Scientist: The target is holo-[acyl-carrier-protein] synthase from Leifsonia xyli subsp. xyli.

Target sequence: MIAGIGVDVVDLARFGRSLARTPALRDRLFTEAERGLPVHSLAARFAAKEALIKALGGSEGVRWHDLEIVSDEERNPAFVLRNVVERQALERGIAHIHVSMSHDAGIATAFVVLERDS

Starting minibinder: SDEEEELRRLVDRALEEEAEEIARDFSWLPGRFREKIKKEVRKQKDAVRRKKPKSLRELLKIAVKEILNFVKDLFS

Structure prediction before any mutation:
């Protein structure tokens, strides 16, 4: 059963200028494993993290490093949740988190679907 | 003095232009963050405007730095 849906869109050029103006922002938004990625990949990951927060219904107590996106065995993106956000997902009965990311036409976008088993 | 008033006008214009550029650069952020950034920008603009003109260029640089640190600190 679908328990939540979220989407977000990020302007690639503005995202890139923001990181250039404030380099420390990269460290605040992304884990060490994520930071080395190209700007368009980082923008898509921000969009994915924001989409997840929307799907969960809020961001209280959520730390951005606790929302890590990794590649699975098939090279598809997947969330690894930790700490507060992990507990919030468990309290909601979330069994599966689906994420898709894309970038084109000067934007990055991500779509998140939360699923309960029942 | 006329020179002091002209310097103030120049610094006020530069402050407004920098504030507008910051707003554009961070317009990709969700609205909840953009509202907080607008408030911080207003706070820093007011702080700069209360100072005497001959130090305003340095205060503008400080204000921009404070705003960017604020943006960084929105994400923990």
């Amino acid at each position: 059963m679908i328990a939540g849906i979220g989407v977000d869109v990020v302007d690639l050029a503005r995202f890139g200028r923001s990181l250039a103006r404030t380099p420390a922002l990269r460290d605040r938004l992304f884990t060490e494993a994520e930071r080395g990625l190209p700007v368009h990949s980082l923008a898509a990951r921000f969009a994915a993290k924001e989409a997840l927060i929307k799907a969960l219904g809020g961001s209280e107590g959520v730390r951005w490093h606790d929302l890590e996106i990794v590649s699975d065995e098939e090279r598809n993106p997947a969330f690894v949740l930790r700490n507060v956000v992990e507990r919030q997902a468990l309290e909601r009965g979330i069994a599966h988190i689906h994420v898709s990311m894309s970038h084109d036409a000067g934007i990055a976008t991500a779509f998140v679907v939360l699923e309960r088993d029942s | 003095s006329d020179e002091e008033e002209e310097l103030r006008r120049l610094v006020d214009r530069a402050l407004e232009e920098e504030a507008e550029e910051i707003a554009r650069d961070f317009s990709w952020l969700p609205g909840r963050f953009r509202e907080k950034i607008k408030k911080e920008v207003r706070k820093q603009k007011d702080a700069v405007r209360r100072k005497k003109p001959k130090s305003l260029r340095e205060l503008l640089k400080i204000a921009v730095k404070e705003i960017l640190n604020f943006v960084k600190d929105l994400f923990s």

All structures and binding effects here are computed predictions, with no experimental measurement behind them.

What happens with D to W at binder position 73, where the aspartate forms a salt bridge with target R28?

Colleague: The variant ranks far worse than the start, and the prediction cannot place it reliably on the target. A bulky, neutral tryptophan probably makes a poor substitute for a small acid beside that arginine. The start remains the working design.

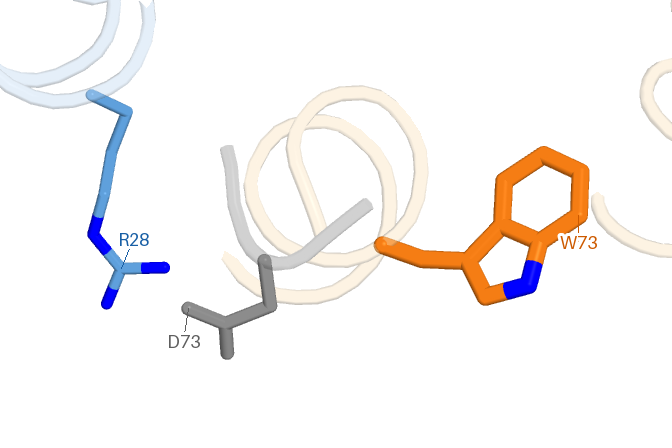
D to W at binder position 73 near target R28, with the old side chain gray, the new one orange and target residues blue. Dashes in these pictures mark polar contacts in a single prediction; only those that persist from model to model count as bonds in the text.

Scientist: Binder F33, in the second helix, rests against target W64. What about F to Y at position 33?

Colleague: Predicted affinity rises, and this becomes the working design. Tyrosine keeps the ring contact and adds a hydrogen bond to target W64. That addition likely outweighs the loss, elsewhere, of a salt bridge between binder E21 and target R21.

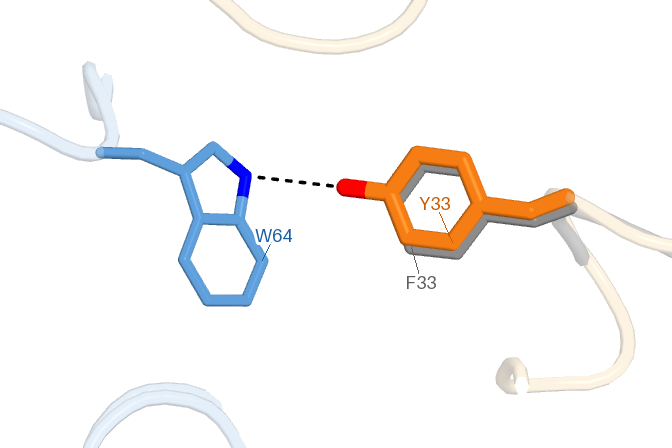
F to Y at binder position 33, beside target W64.

Scientist: In the binder's loop, L29 only grazes target F46. How does L to R at position 29 fare?

Colleague: It comes out far behind in the prediction, with no dependable bound arrangement. So light a contact hardly explains that. Perhaps the leucine supports the loop's shape, or a charge is unwelcome near the target's aromatic ring.

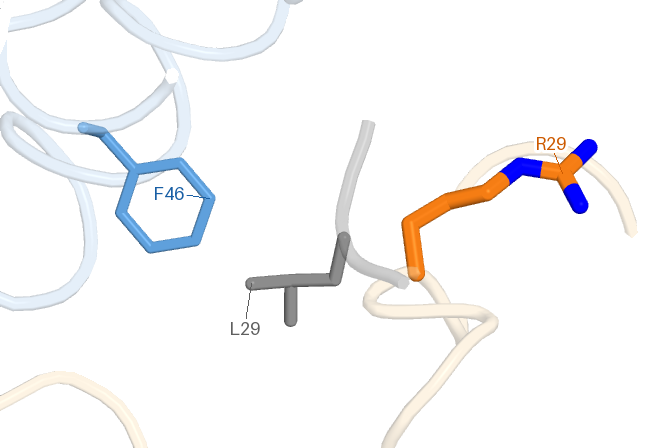
L to R at binder position 29, near target F46.

Scientist: Suppose R to Y at position 24 comes with S to D at position 27. Binder R24 just brushes target R14, while binder S27 hydrogen-bonds to it.

Colleague: The pair ranks worse and is set aside. Both new side chains lie against target R14, the aspartate forms a salt bridge with it, and binder E21 regains its bridge to target R21. These contacts look favorable, so they leave the decline unexplained.

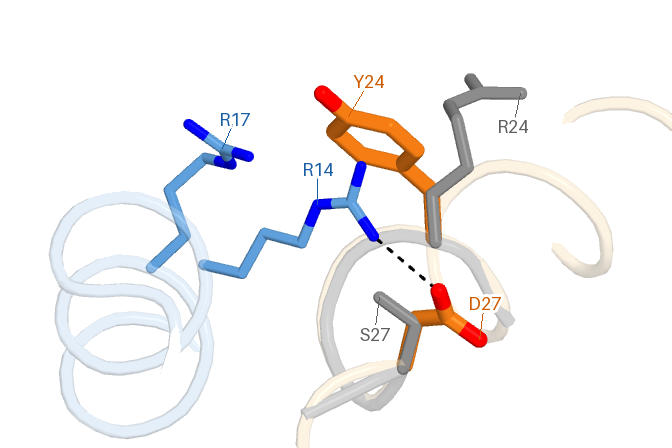
R to Y at binder position 24 and S to D at position 27, with target R14 and R17.

Scientist: And S to D at position 27 alone, replacing that same hydrogen-bonding serine?

Colleague: Predicted affinity falls steeply relative to the working design, and the binder's placement becomes uncertain. The tyrosine at position 24 thus seems to cushion the damage in the pair. Both results suggest that this loop prefers neutral serine to aspartate, even next to a target arginine.

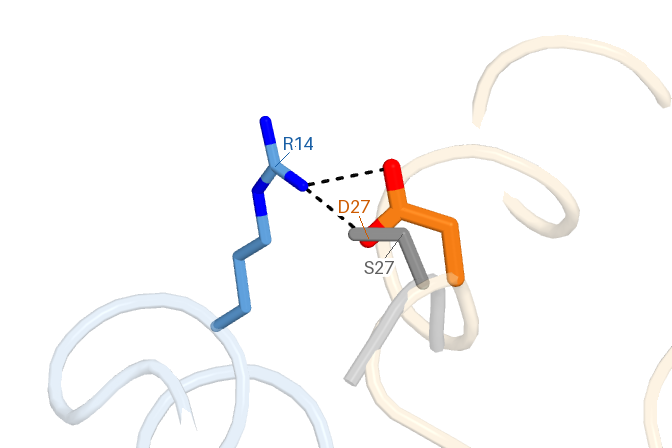
S to D at binder position 27, beside target R14.

Scientist: What about D to V at position 25 with W to R at position 28? Binder D25 makes salt bridges to target R17 and R21 and a backbone hydrogen bond to target S18. Binder W28 nestles among target V10, R14, F15, S18 and F46, also hydrogen-bonding to that serine.

Colleague: This variant is predicted to bind much more weakly, and no trustworthy complex emerges. It removes an acid from between two arginines and puts a positive charge into a largely nonpolar pocket. Either could be costly, and their effects cannot be separated here.

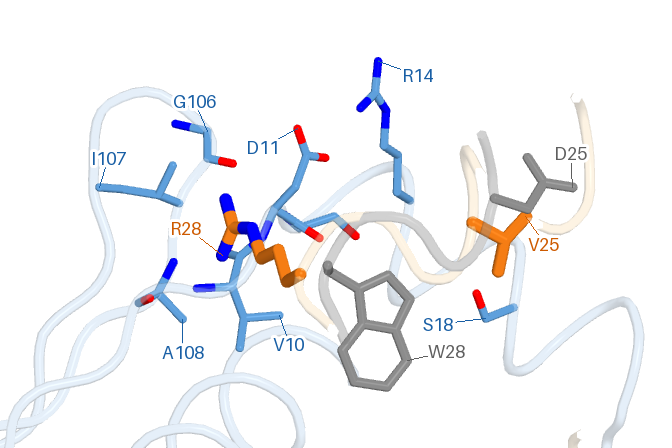
D to V at binder position 25 and W to R at position 28, with target residues including V10, R14 and S18.

Scientist: Binder Y33 both touches target W64 and hydrogen-bonds to it. What does Y to L at position 33 do?

Colleague: The modelled interface deteriorates badly, leaving no clear binding geometry. Leucine has neither ring nor hydroxyl, so hydrophobicity alone appears insufficient. Tyrosine stays, ahead of both phenylalanine and leucine.

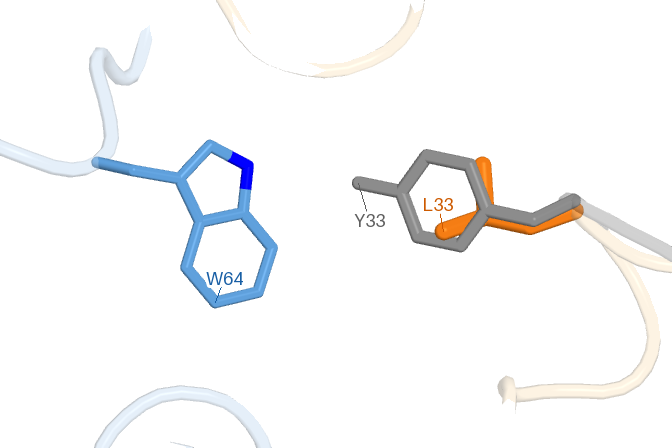
Y to L at binder position 33, next to target W64.

Scientist: In the third helix, binder K72 lies against target A24 and R28. Its backbone hydrogen-bonds to that arginine, and their positive charges sit close together. How does K to W at position 72 rank?

Colleague: Far worse than the working design. Tryptophan contacts target T22, A24 and R28 and adds a hydrogen bond to the A24 backbone. Binder E21 recovers its salt bridge, while binder F75 loses a backbone hydrogen bond to target R28. The contacts give no clear cause, though the large ring may fit awkwardly.

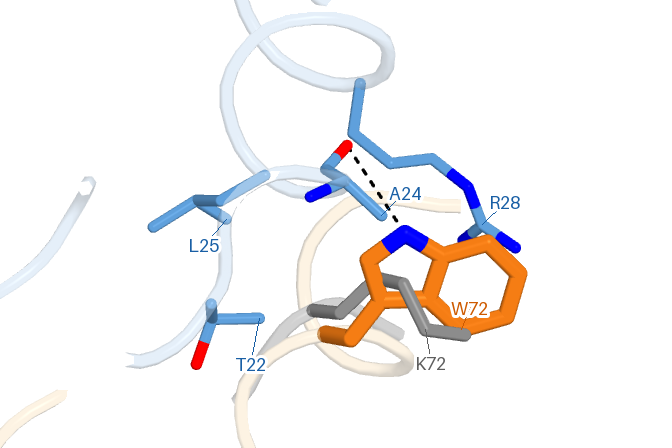
K to W at binder position 72, among target T22, A24, L25 and R28.

Scientist: And K to L at position 72, replacing the same lysine beside target A24 and R28?

Colleague: That variant is predicted to bind more tightly and becomes the working design. Leucine fits against target T22, A24, L25 and R28, keeping the backbone hydrogen bond. Binder E21 and F75 change just as they do with tryptophan. Since both mutations remove the like charge, the difference probably lies in shape: the smaller, branched leucine reaches target L25.

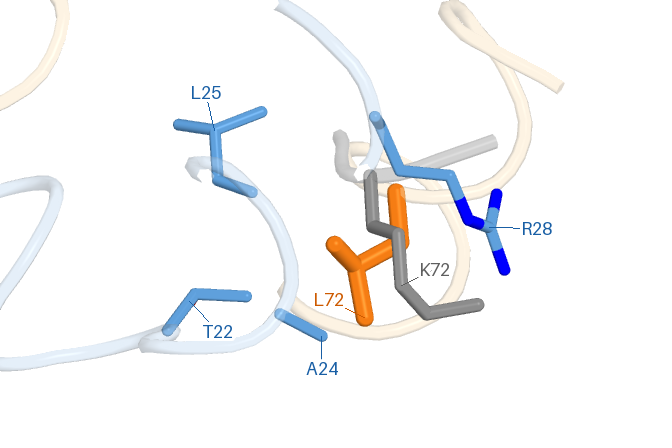
K to L at binder position 72, with target T22, A24, L25 and R28.

Scientist: Binder I22, in the first helix, has only marginal contact with target R21. What follows from I to E at position 22?

Colleague: A large drop in predicted affinity. The glutamate forms a salt bridge with target R21, but binder E18 and E21 both lose theirs, and binder D25 stops packing there. Despite new backbone hydrogen bonds nearby, binder R24 also ends up close to the like charge of target R14. The added acid seems to displace existing partners, and the isoleucine may also support the binder's fold.

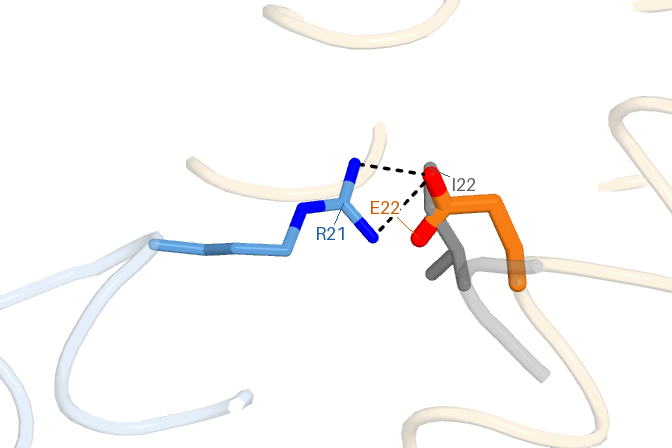
I to E at binder position 22, near target R21.

Scientist: Binder L72 now touches target T22, A24, L25 and R28. What about L to N at position 72?

Colleague: It comes out behind in the prediction, so leucine stays. Asparagine retains only the contact with target T22, although binder W28 picks up target L25. A short polar side chain probably covers this nonpolar patch less well.

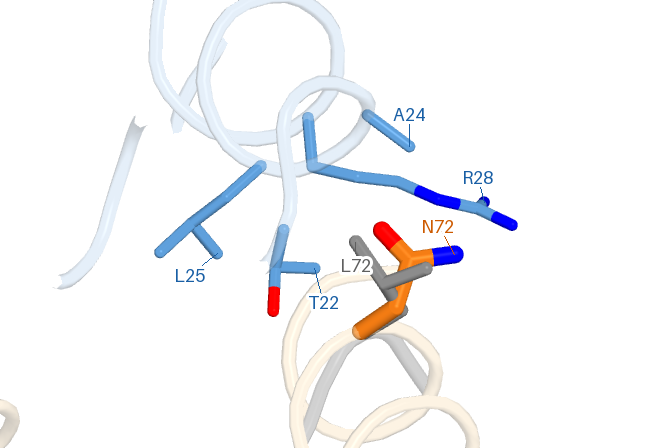
L to N at binder position 72, amid target T22, A24, L25 and R28.

Scientist: Binder D25 lies against target R17 and R21, with a salt bridge to each. How does D to E at position 25 compare?

Colleague: It ranks much worse. Glutamate keeps the bridge to target R21 and gains packing and a backbone hydrogen bond at target S18, but lets go of target R17. The charge is unchanged, so the extra carbon likely spoils the geometry for engaging both arginines.

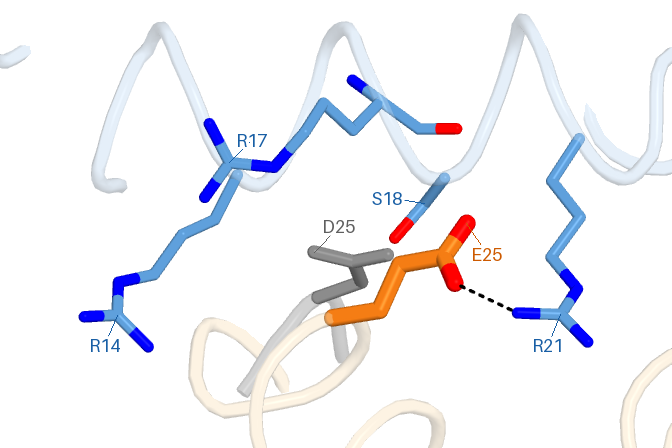
D to E at binder position 25, with target R14, R17, S18 and R21.

Scientist: Take F to Y at position 26 together with D to G at position 73. Binder F26 leans on target S18, and binder D73 now only skims target R28.

Colleague: The modelled interface deteriorates sharply. Tyrosine keeps its contact with target S18 and hydrogen-bonds to target T22, glycine hardly meets target R28, and binder D25 loses its packing against both its arginine partners. Glycine may loosen the helix, or the hydroxyl may shift the binder, but neither mutation can be blamed individually.

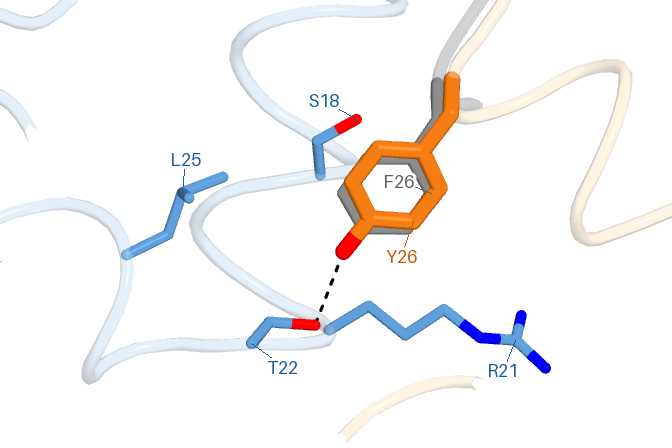
F to Y at binder position 26, near target S18, R21, T22 and L25.

Scientist: The binder's terminal S76 makes glancing contact with target R28 and R63. What does S to Y at position 76 give?

Colleague: Weaker predicted binding, so serine stays. The ring settles against target R28, while binder D25 loses its packing on target R21. A contact gained at the tip may come at the expense of fit elsewhere.

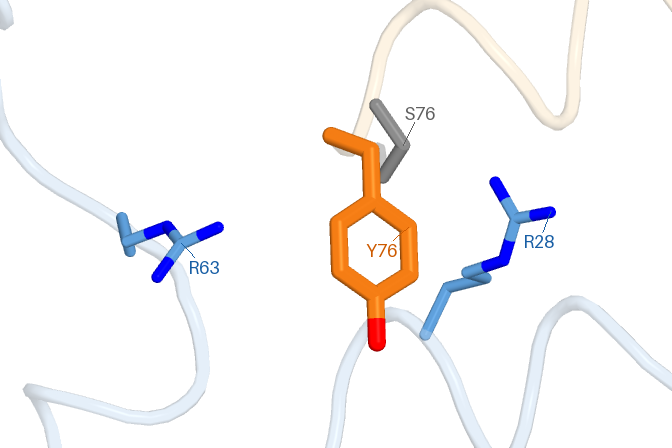
S to Y at binder position 76, beside target R28 and R63.

Scientist: How about R to E at position 24 with V to L at position 41? Binder R24 scarcely reaches target R14, and binder V41, in the second helix, has no consistent target contact.

Colleague: The pair comes out ahead in the prediction, and both mutations enter the working design. The glutamate only brushes target R14 and R17, and the leucine still has no steady partner on the target. Target T22 now meets binder F26 in place of binder L72. These contacts explain little. An acid may suit the arginine-rich surroundings, or leucine may improve the binder's internal packing, but the credit belongs to the pair.

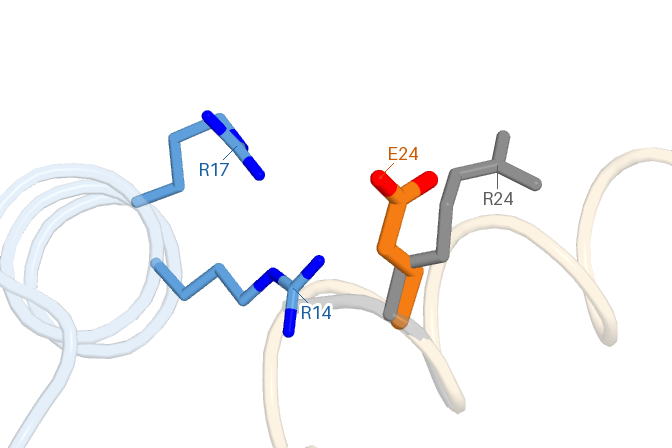
R to E at binder position 24, near target R14 and R17.

Scientist: Binder D25 still bridges target R17 and R21. What happens with D to L at position 25?

Colleague: Predicted affinity falls. Leucine lies against target R17, S18 and R21, with a backbone hydrogen bond to the serine, but cannot form salt bridges. Binder E21 loses its bridge too, while binder D73 regains one with target R28. As with glutamate, losing the paired attraction to both arginines is the likely cost.

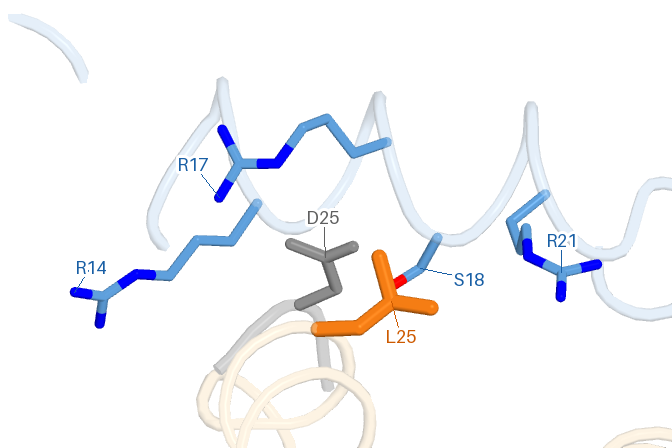
D to L at binder position 25, among target R14, R17, S18 and R21.

Scientist: Binder E18 also forms a salt bridge with target R21. And E to L at position 18?

Colleague: The variant ranks worse and is not kept. Leucine finds no lasting contact with the target, which suggests that this bridge contributes even though other acids share the same arginine.

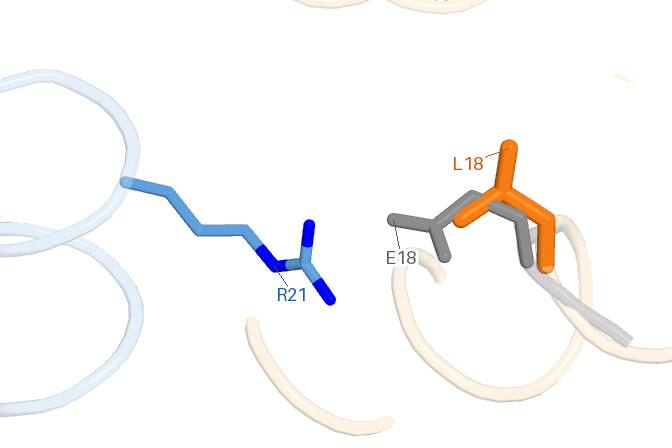
E to L at binder position 18, near target R21.

Scientist: What about E to Q at position 21 with L to P at position 72? Binder E21 pairs with target R21, and binder L72 contacts target A24, L25 and R28, with a backbone hydrogen bond to that last residue.

Colleague: Predicted binding is far weaker, with no reliable placement on the target. Glutamine removes a charge, while proline tends to disrupt helices and gives up leucine's reach. Either or both could be responsible.

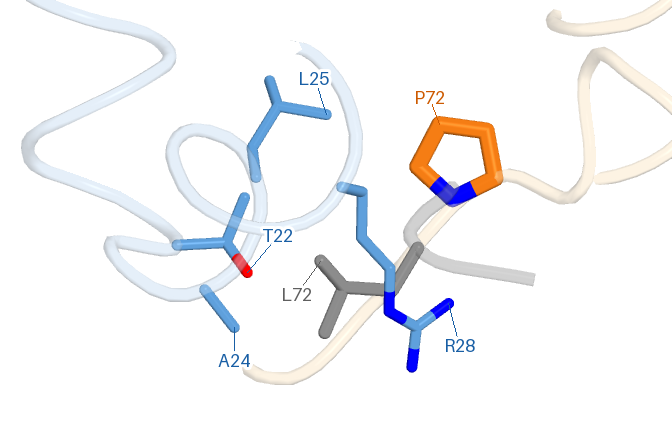
L to P at binder position 72, with target T22, A24, L25 and R28.

Scientist: Which design ranks best overall?

Colleague: The working design carrying F to Y at position 33, K to L at position 72, R to E at position 24 and V to L at position 41. It ranks far better than the start, and its interface is predicted with confidence.

Its sequence: SDEEEELRRLVDRALEEEAEEIAEDFSWLPGRYREKIKKELRKQKDAVRRKKPKSLRELLKIAVKEILNFVLDLFS

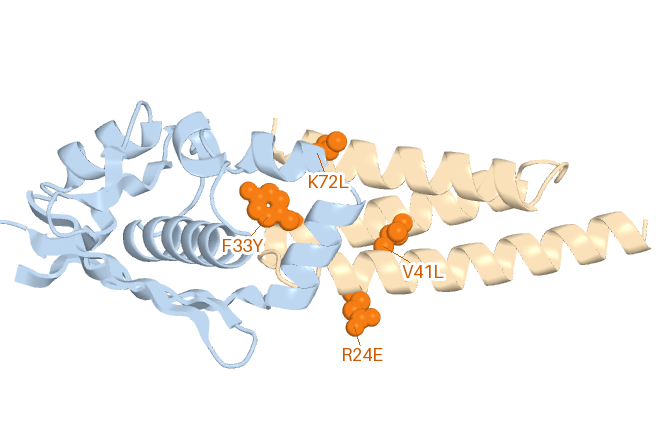
The whole final complex, with the target pale blue, the binder pale orange and side chains that differ from the start as orange spheres.

Scientist: So what does this target want from a binder?

Colleague: The predictions favor precisely placed acids along the binder's first helix: E18 and E21 facing target R21, and the short D25 spanning target R17 and R21. Next, binder F26 rests on target S18 and T22, neutral S27 hydrogen-bonds to target R14, and W28 fills the pocket around target V10, F15 and F46. Binder P30 and R32 meet target E50, though no variant probes them.

They also favor a ring that can hydrogen-bond at binder position 33, against target W64, and a medium-sized hydrophobic side chain at position 72, against target A24 and L25. Binder F75 covers target L25, L29 and W64, while binder E24 and L41 are supported only as a pair.

The predictions disfavor crowding target R21 with another acid from binder position 22, lengthening or neutralizing binder D25, and placing aspartate at 27, arginine at 29, leucine at 33, asparagine at 72 or bulky rings at 72, 73 or 76. An added contact is most promising when the surrounding fit survives it.